Student: The target is a bacterial TfoX N-terminal domain-containing protein.

Its sequence is: MPYDEQLARRVRPLMALRRGFSEKKMFGGVAYFLDGNLCVGVSKDSLIVRVGLDAYEAALREPHVTTFGPVKRVMRGWVLVCPGGLEQLGSIRSWVERGVEFVETLPPK

The starting nanobody is: QLQLVESGGGLVQAGGSMRLSCAASRNIIILSMGWHRQAPGKQRELVAKIASDILLYADSVKGRFTISRDNTKNTVYLQMNSLKVEDTAVYYCAATVYDDFRSYWGQGTQVTVSS

Predicted structure:
Amino acid sequence: MPYDEQLARRVRPLMALRRGFSEKKMFGGVAYFLDGNLCVGVSKDSLIVRVGLDAYEAALREPHVTTFGPVKRVMRGWVLVCPGGLEQLGSIRSWVERGVEFVETLPPK
Amino acid sequence: QLQLVESGGGLVQAGGSMRLSCAASRNIIILSMGWHRQAPGKQRELVAKIASDILLYADSVKGRFTISRDNTKNTVYLQMNSLKVEDTAVYYCAATVYDDFRSYWGQGTQVTVSS
């Protein structure tokens, strides 16, 4: 299943100069890591963001945000930001920063 | 093309109860469903949302409103108890669909709570 390469082109620069950056094809798209911890990814035209358990419900309350993962086994602490939530200027950067903020609390892998 | 069909609105006295329902027009996989409301002169706000097994409520309705979903019918319900005049608004159903990850909205149903 193809993913939105233009979205990935907008996301990758927000990650690529950070310490410990790496990327991997995953989830039918691309995933961006910091020190071995998955931070954000692109699947289809949506952004996957690891916000962590403390921020999880607040993120889910936002418009265009839903759970990520298999229908029967959602990945708690992870959200999918659908295209409507990425339309405003600065929205993609804001979501990437939320993922970075959480992942930077994690030990390196 | 997905359509959300809302029903159940109307006039009710303060302290009363009302149940809203919203059915998707097609049998498709829905990632989340929920209700938003917009009172005159105010911005649309989230009321309640169900995503997978996670139930989310606005603070103003916790303990009074209950969201539930019948996955066999792709239908979401909002049970509204202990209604207050400030609950008066147009209530909109919303759903996010797995196939295209897009959000769809109903046309809205008026709920009016009289004192």
């Amino acid at each position: 299943m193809p993913y939105d390469e233009q979205l990935a082109r907008r996301v990758r620069p927000l990650m690529a100069l950070r310490r410990g950056f790496s990327e991997k094809k995953m989830f039918g798209g691309v995933a961006y890591f910091l020190d071995g911890n998955l931070c954000v990814g692109v699947s289809k035209d949506s952004l996957i963001v690891r916000v962590g358990l403390d921020a999880y419900e607040a993120a889910l309350r936002e418009p265009h945000v839903t759970t990520f993962g298999p229908v029967k086994r959602v990945m708690r602490g992870w959200v999918l930001v659908c295209p409507g939530g990425l339309e405003q200027l600065g929205s993609i950067r804001s979501w990437v920063e939320r993922g970075v903020e959480f992942v930077e609390t994690l030990p390196p892998k | 093309q997905l359509q959300l069909v809302e029903s159940g609105g109307g006039l009710v006295q303060a302290g009363g109860s009302m149940r809203l329902s919203c059915a998707a027009s097609r049998n498709i996989i829905i990632l989340s469903m929920g209700w938003h409301r917009q009172a005159p002169g105010k911005q649309r706000e989230l009321v309640a949302k169900i995503a997978s097994d996670i139930l989310l409520y606005a603070d103003s309705v916790k303990g009074r409103f209950t969201i539930s979903r019948d996955n066999t019918k792709n239908t979401v319900y909002l049970q509204m108890n202990s209604l207050k005049v400030e609950d008066t608004a147009v209530y909109y159903c919303a759903a996010t669909v797995y196939d295209d990850f897009r959000s769809y909205w109903g046309q809205g149903t008026q709920v009016t709570v009289s004192s």

Tutor: The structures here are computed, so every effect on binding is a prediction rather than a measurement.

Student: The first round makes T96I in the binder's CDR3, where threonine only grazes target C82. What happens?

Tutor: The substitution is predicted to boost binding greatly, and it is carried forward. I96 rests against target H64 and T66, while binder S52 gains contact with target T67. The larger, nonpolar side chain probably covers a surface that threonine leaves open.

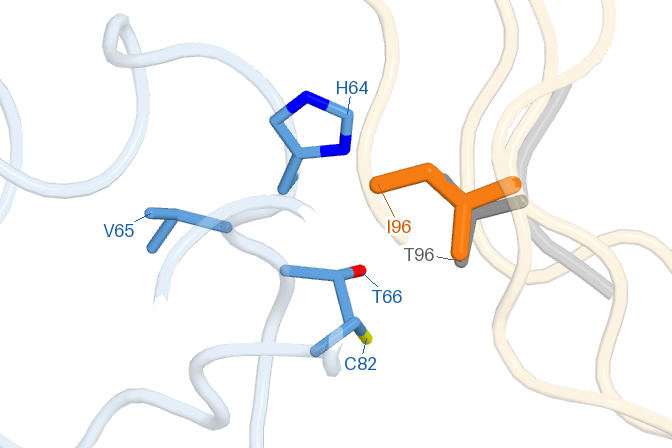
T96I is shown with the old side chain in gray, the new one in orange, and target H64, V65, T66 and C82 in blue. Dashes in these pictures mark polar contacts in a single prediction; only those that persist from model to model count as bonds in the text.

Student: What about S52N in CDR2, replacing that serine against target T67?

Tutor: Predicted binding is essentially unchanged, so serine stays. Asparagine reaches target V74 as well as T67. Binder I96 adds target V65 and binder R102 forms a salt bridge with target D45, but binder F101 loses target S46. These shifts seem to bring no net benefit.

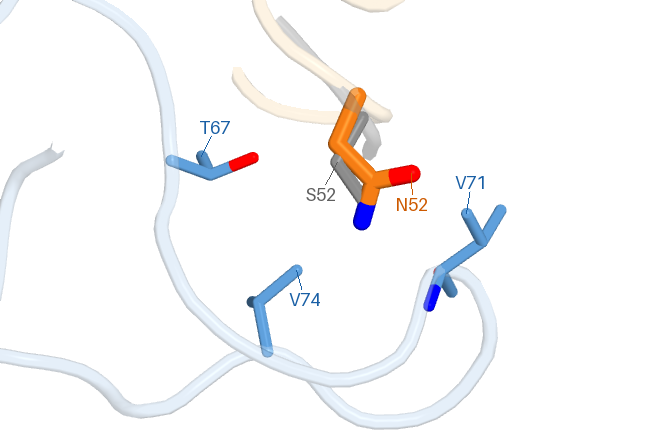
S52N is shown beside target T67, V71 and V74.

Student: This round combines L31T, S52L and A58E. Binder L31 lies against target T66 and S52 against target T67, while A58 has no lasting contact. How does it fare?

Tutor: The combination is predicted to impair binding and is dropped. T31 keeps its contact with target T66 and adds a hydrogen bond, and L52 touches target T67 and V74. CDR3 gains contacts too, although F101 again loses target S46. The contacts don't explain the decline, and no single substitution can be blamed.

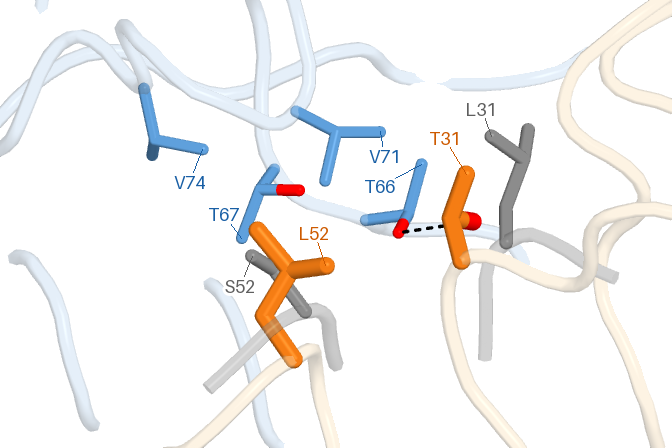
S52L and L31T appear with target T66, T67, V71 and V74.

Student: In CDR2, K49 hydrogen-bonds to the backbone of target L60, E62 and V65. What does K49I do?

Tutor: It is predicted to diminish binding severely, so lysine remains. The variant has no reliable placement on the target. Lysine's charged tip probably anchors the binder among backbone carbonyls at the end of a target helix, and isoleucine's side chain cannot donate hydrogen bonds.

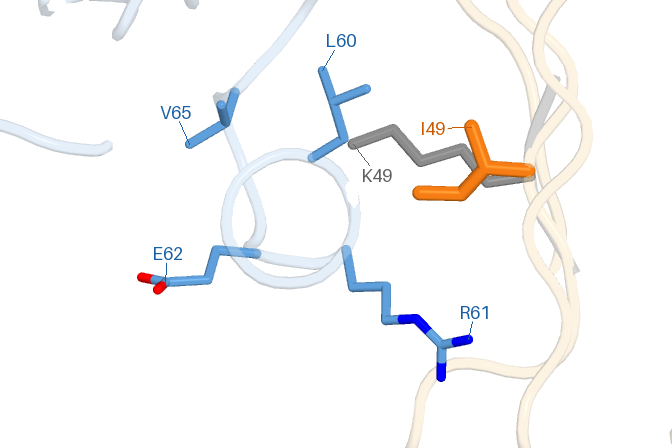
K49I is overlaid on the earlier design's pose, near target L60, R61, E62 and V65.

Student: And F101H in CDR3? The phenylalanine sits against target K44, S46, L80 and C82.

Tutor: This is predicted to improve binding, and it joins T96I in the best design so far. Histidine still touches target K44, S46 and C82, and it adds a hydrogen bond to S46. A ring with polar atoms likely suits this partly polar patch better than a hydrocarbon ring.

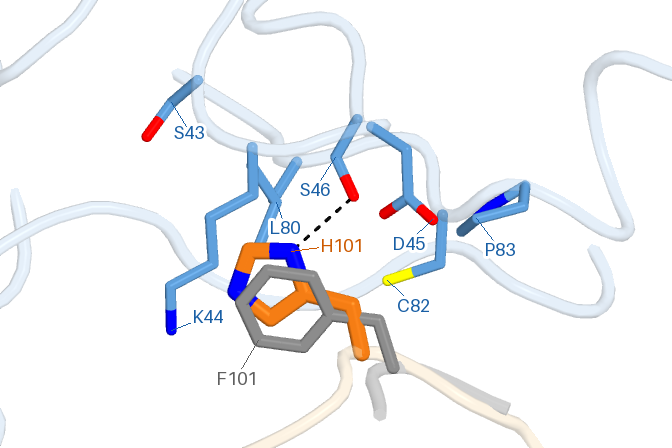
F101H is shown among target residues including K44, S46, L80 and C82.

Student: Next come I30L, D99E and D100N together. Binder I30 has no stable contact, D99 brushes target K44, and D100 brushes target D45. What is the result?

Tutor: Together they are predicted to boost binding, and all three are kept. L30 meets target V71, E99 makes a backbone hydrogen bond with target K44, and N100 has no lasting partner. Binder S32 and Y98 now hydrogen-bond to target T66, which binder L31 leaves. The loops may settle more snugly, and removing a negative charge near target D45 may help, but the individual effects can't be separated.

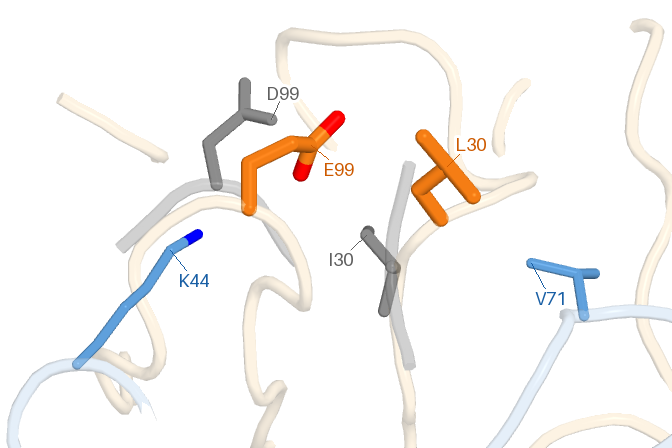
D99E and I30L appear with target K44 and V71.

Student: Binder A51 only lightly touches target T66 and T67. How does A51G turn out?

Tutor: It is predicted to impair binding sharply, and alanine stays. Glycine makes no stable contact. Binder I54 shifts from target Y56 to T67, binder S52 loses its packing against T67, and binder Y98 loses its hydrogen bond to target T66. Alanine may hold CDR2 in a shape that the more flexible glycine doesn't maintain.

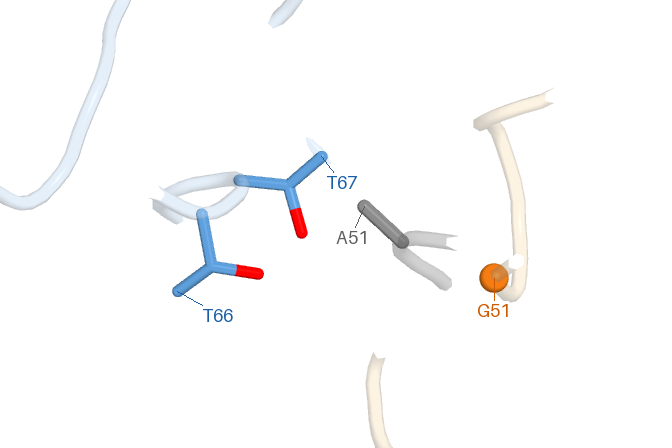
A51G is shown next to target T66 and T67.

Student: What about L30F, H101N and S103E? Binder L30 touches target V71, and S103 hydrogen-bonds to target H64. H101 now lies against target K44, S46, L80 and C82, with its hydrogen bond to S46.

Tutor: This set is predicted to diminish binding greatly and is discarded. F30 barely reaches target V71. N101 keeps target L80 and the S46 bond but loses K44 and C82, while E103 still bonds to target H64. Poorer packing at binder positions 30 and 101 is a plausible cause, though neither is isolated here.

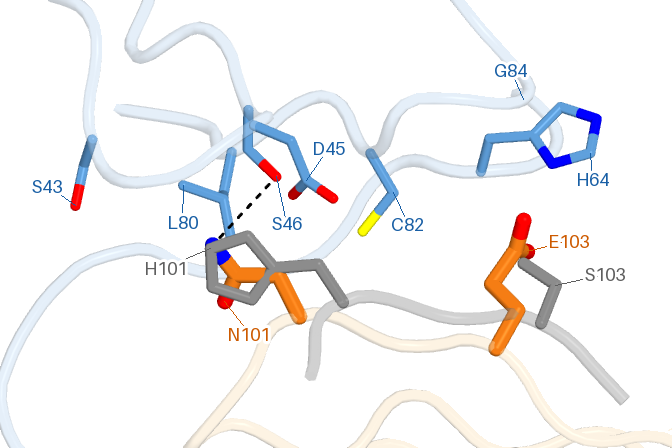
H101N and S103E appear with target residues including S46, H64, L80 and C82.

Student: I29 in CDR1 has no consistent contact with the target. What does I29V do?

Tutor: It leaves predicted binding about where it is, so I29 stays. Valine just skims target V71, which suggests that this position contributes little to the interface with either side chain.

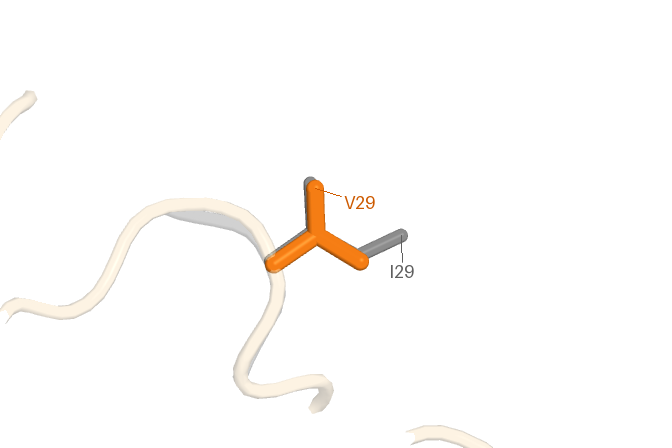
I29V is shown with no target residue close enough to draw.

Student: Binder Y57 makes a backbone hydrogen bond with target R61. What follows from Y57F?

Tutor: No meaningful change in binding is predicted, and tyrosine is retained. Phenylalanine makes the same backbone bond, so the hydroxyl appears dispensable.

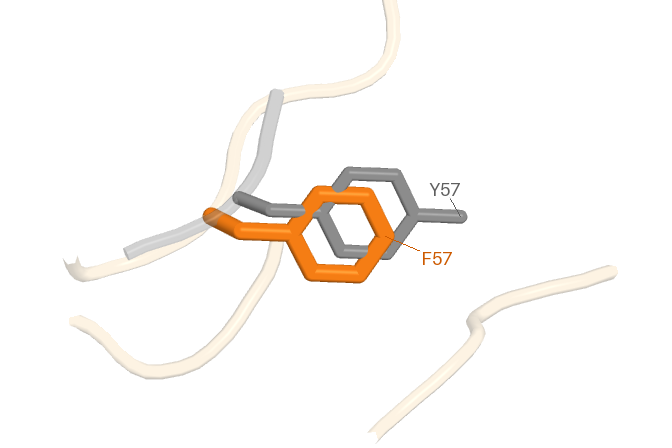
Y57F is shown without target residues, as none lies near enough.

Student: How about K49V, replacing the lysine that bonds to the backbone of target L60, E62 and V65?

Tutor: Valine is predicted to impair binding severely and is not adopted. As with isoleucine, no dependable bound arrangement emerges. Both side chains lack lysine's reach and charged tip, which supports the idea that those hydrogen bonds anchor the binder.

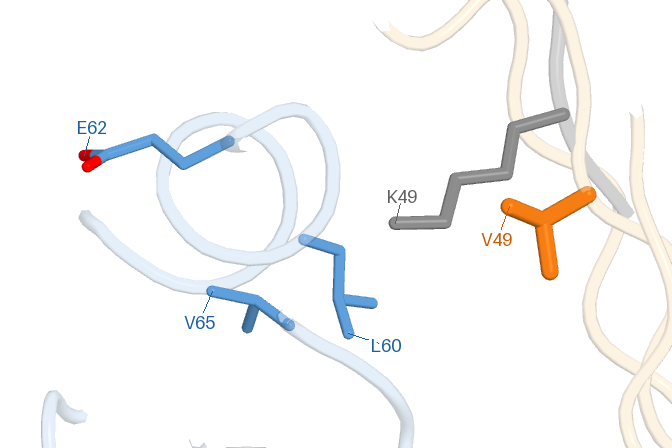
K49V is shown with target L60, E62 and V65.

Student: And Y57W, at the binder position with the backbone bond to target R61?

Tutor: Predicted binding holds about level, so tyrosine stays. Tryptophan preserves the bond, and binder K62 no longer sits close to the similarly charged target R61, without evident benefit. The three aromatic residues probably behave alike because the contact runs through the backbone.

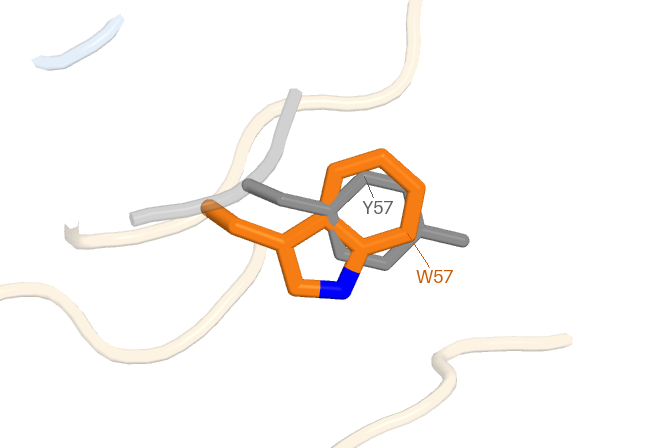
Y57W appears with no target residue within drawing range.

Student: In CDR3, Y98 hydrogen-bonds to target T66 and T67 and leans on T66. What happens with Y98N?

Tutor: The substitution is predicted to diminish binding, and it is set aside. Asparagine only grazes target T66, and binder S52 loses both its packing on target T67 and a hydrogen bond to the backbone of target V71. Although polar, asparagine is probably too short to stand in for tyrosine's ring and hydroxyl.

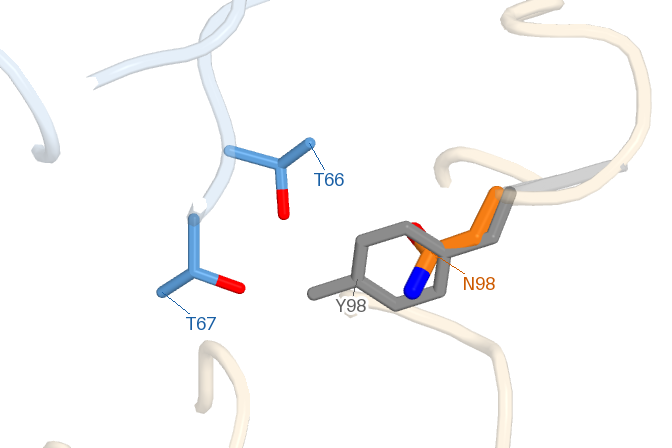
Y98N is shown beside target T66 and T67.

Student: This round joins S52G, L56I and H101F. Binder S52 contacts target T67 and V71, L56 lies along target E57, L60 and R61, and H101 occupies the patch around target S46. How do they do?

Tutor: They are predicted to impair binding greatly, and none is kept. G52 makes only faint contacts, I56 retains leucine's partners, and F101 covers the same patch without the hydrogen bond to target S46. New contacts, including a salt bridge from binder D59 to target R61, don't compensate. The lost hydrogen bonds may matter, though each substitution's share is unknown.

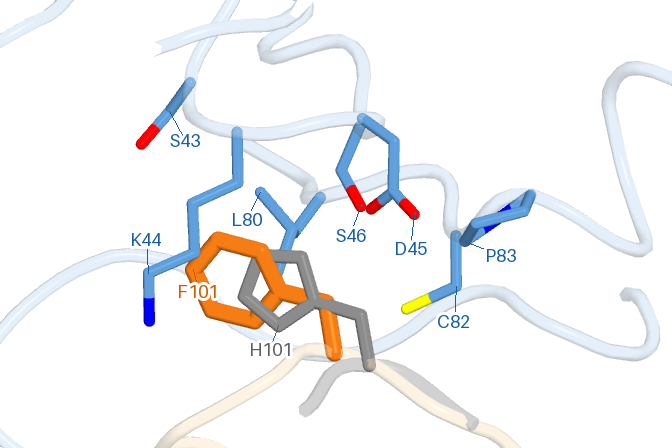
H101F appears among target residues including K44, S46, L80 and C82.

Student: What does L56V do alone, where binder leucine touches target E57, L60 and R61?

Tutor: It is predicted to diminish binding, so leucine remains. Valine keeps target L60 and R61 but loses E57. Binder S52 trades its earlier contacts for a hydrogen bond to target T67, and binder D59 pairs with target R61. The shorter side chain likely covers this helix less fully.

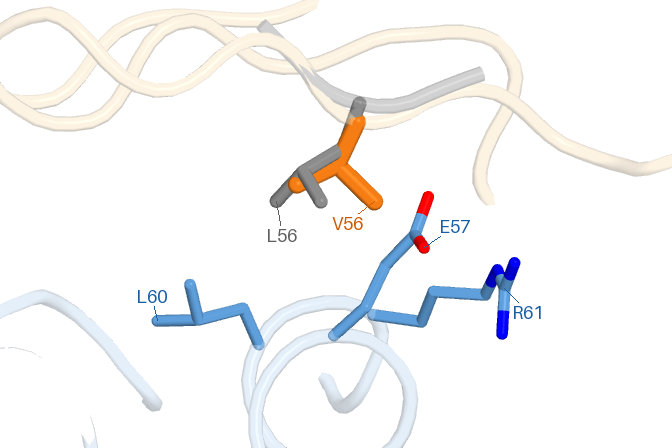
L56V is shown against target E57, L60 and R61.

Student: Nearby, binder I54 rests on target Y56 and L60. What about I54Y?

Tutor: Tyrosine is predicted to impair binding and is not carried forward. It keeps both partners, adds target T67 and R76, and hydrogen-bonds to target E57. However, binder K49 loses its bond to the backbone of target E62, and binder S52 and I96 lose packing on target T67 and V65, respectively. The bulky ring may gain its contacts by nudging more valuable ones out of place.

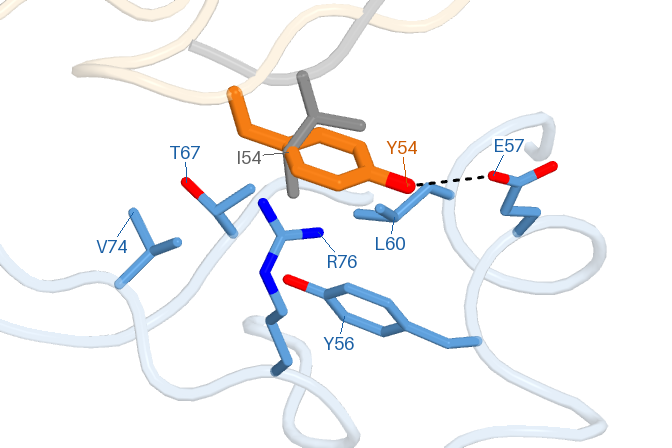
I54Y appears with target Y56, E57, L60, T67, V74 and R76.

Student: Now E99D, H101F and S103G come together. Binder E99 has a backbone bond with target K44, H101 bonds to target S46 and touches the surrounding patch, and S103 bonds to target H64. What is the outcome?

Tutor: The trio is predicted to diminish binding steeply and is dropped. D99 and G103 scarcely reach their partners, and F101 holds only target L80 and C82. Binder S32 and Y98 also lose their bonds to target T66. The combined loss of polar contacts probably loosens CDR3.

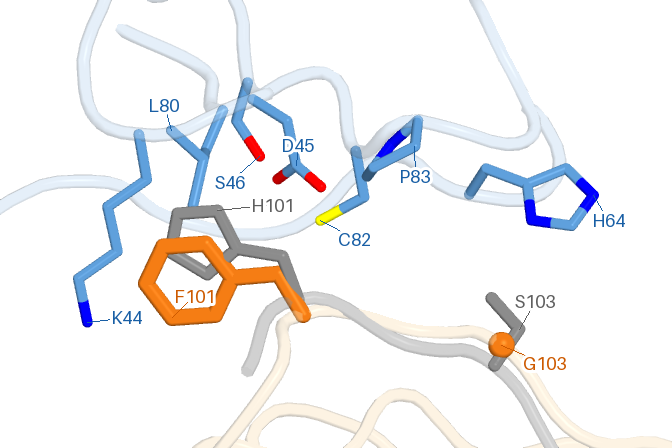
H101F and S103G are shown with target residues including K44, S46, H64, L80 and C82.

Student: And H101V by itself, replacing the histidine against target K44, S46, L80 and C82?

Tutor: That is predicted to impair binding, so histidine stays. Valine touches target L80 and C82 but gives up K44 and S46. At target T66, binder L31 returns while S32 and Y98 lose their hold. A small nonpolar side chain seems to serve only the hydrophobic half of the patch.

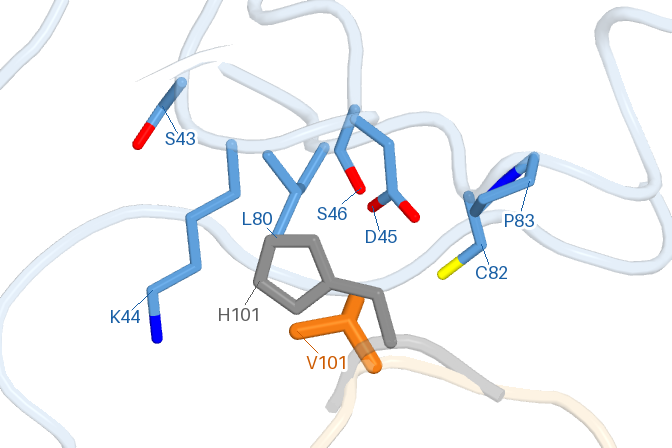
H101V is shown near target residues including K44, S46, L80 and C82.

Student: What does L56Y do, at the binder leucine lying along target E57, L60 and R61?

Tutor: It is predicted to diminish binding drastically, and leucine is retained. The variant has no trustworthy bound position from which to read contacts. Tyrosine may be too bulky here, and the valine result suggests that the site also disfavors a smaller residue.

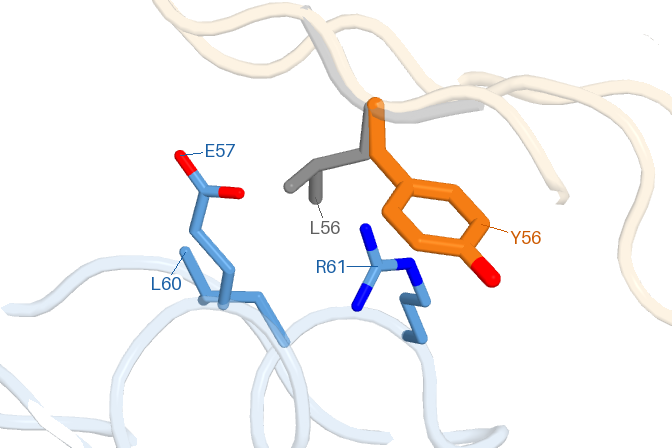
L56Y is overlaid on the earlier design's pose, beside target E57, L60 and R61.

Student: Which design comes out best overall?

Tutor: The one carrying I30L, T96I, D99E, D100N and F101H. Relative to the start, this set is predicted to improve binding greatly, with moderate confidence in the modeled interface.

Its sequence is: QLQLVESGGGLVQAGGSMRLSCAASRNIILLSMGWHRQAPGKQRELVAKIASDILLYADSVKGRFTISRDNTKNTVYLQMNSLKVEDTAVYYCAAIVYENHRSYWGQGTQVTVSS

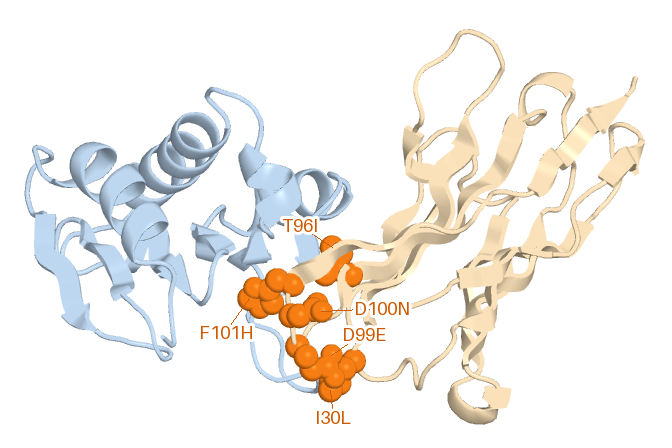
The whole final complex shows the target in pale blue, the binder in pale orange, and the side chains that differ from the start as orange spheres.

Student: So what does this target want from a binder?

Tutor: In CDR2, the predictions favor lysine at 49 to bond with the backbone of target L60, E62 and V65. They also favor medium-sized aliphatic residues, I54 and L56, along the target helix from Y56 to R61, and alanine over glycine at binder position 51.

In CDR3, they favor nonpolar I96 against target H64, V65 and T66, and Y98 reaching target T66 and T67. At binder position 101, histidine's polar ring both packs and hydrogen-bonds to target S46. Binder L30, E99 and N100 are supported only as a group.

The predictions argue against branched hydrophobic residues at binder position 49, glycine at 51, tyrosine at 54 or 56, and the shorter side chains tried at 56, 98 and 101. Valine at 29, asparagine at 52 and other aromatics at 57 are tolerated without gain. Extra contacts alone don't ensure better predicted binding, especially when they disturb hydrogen bonds already in place.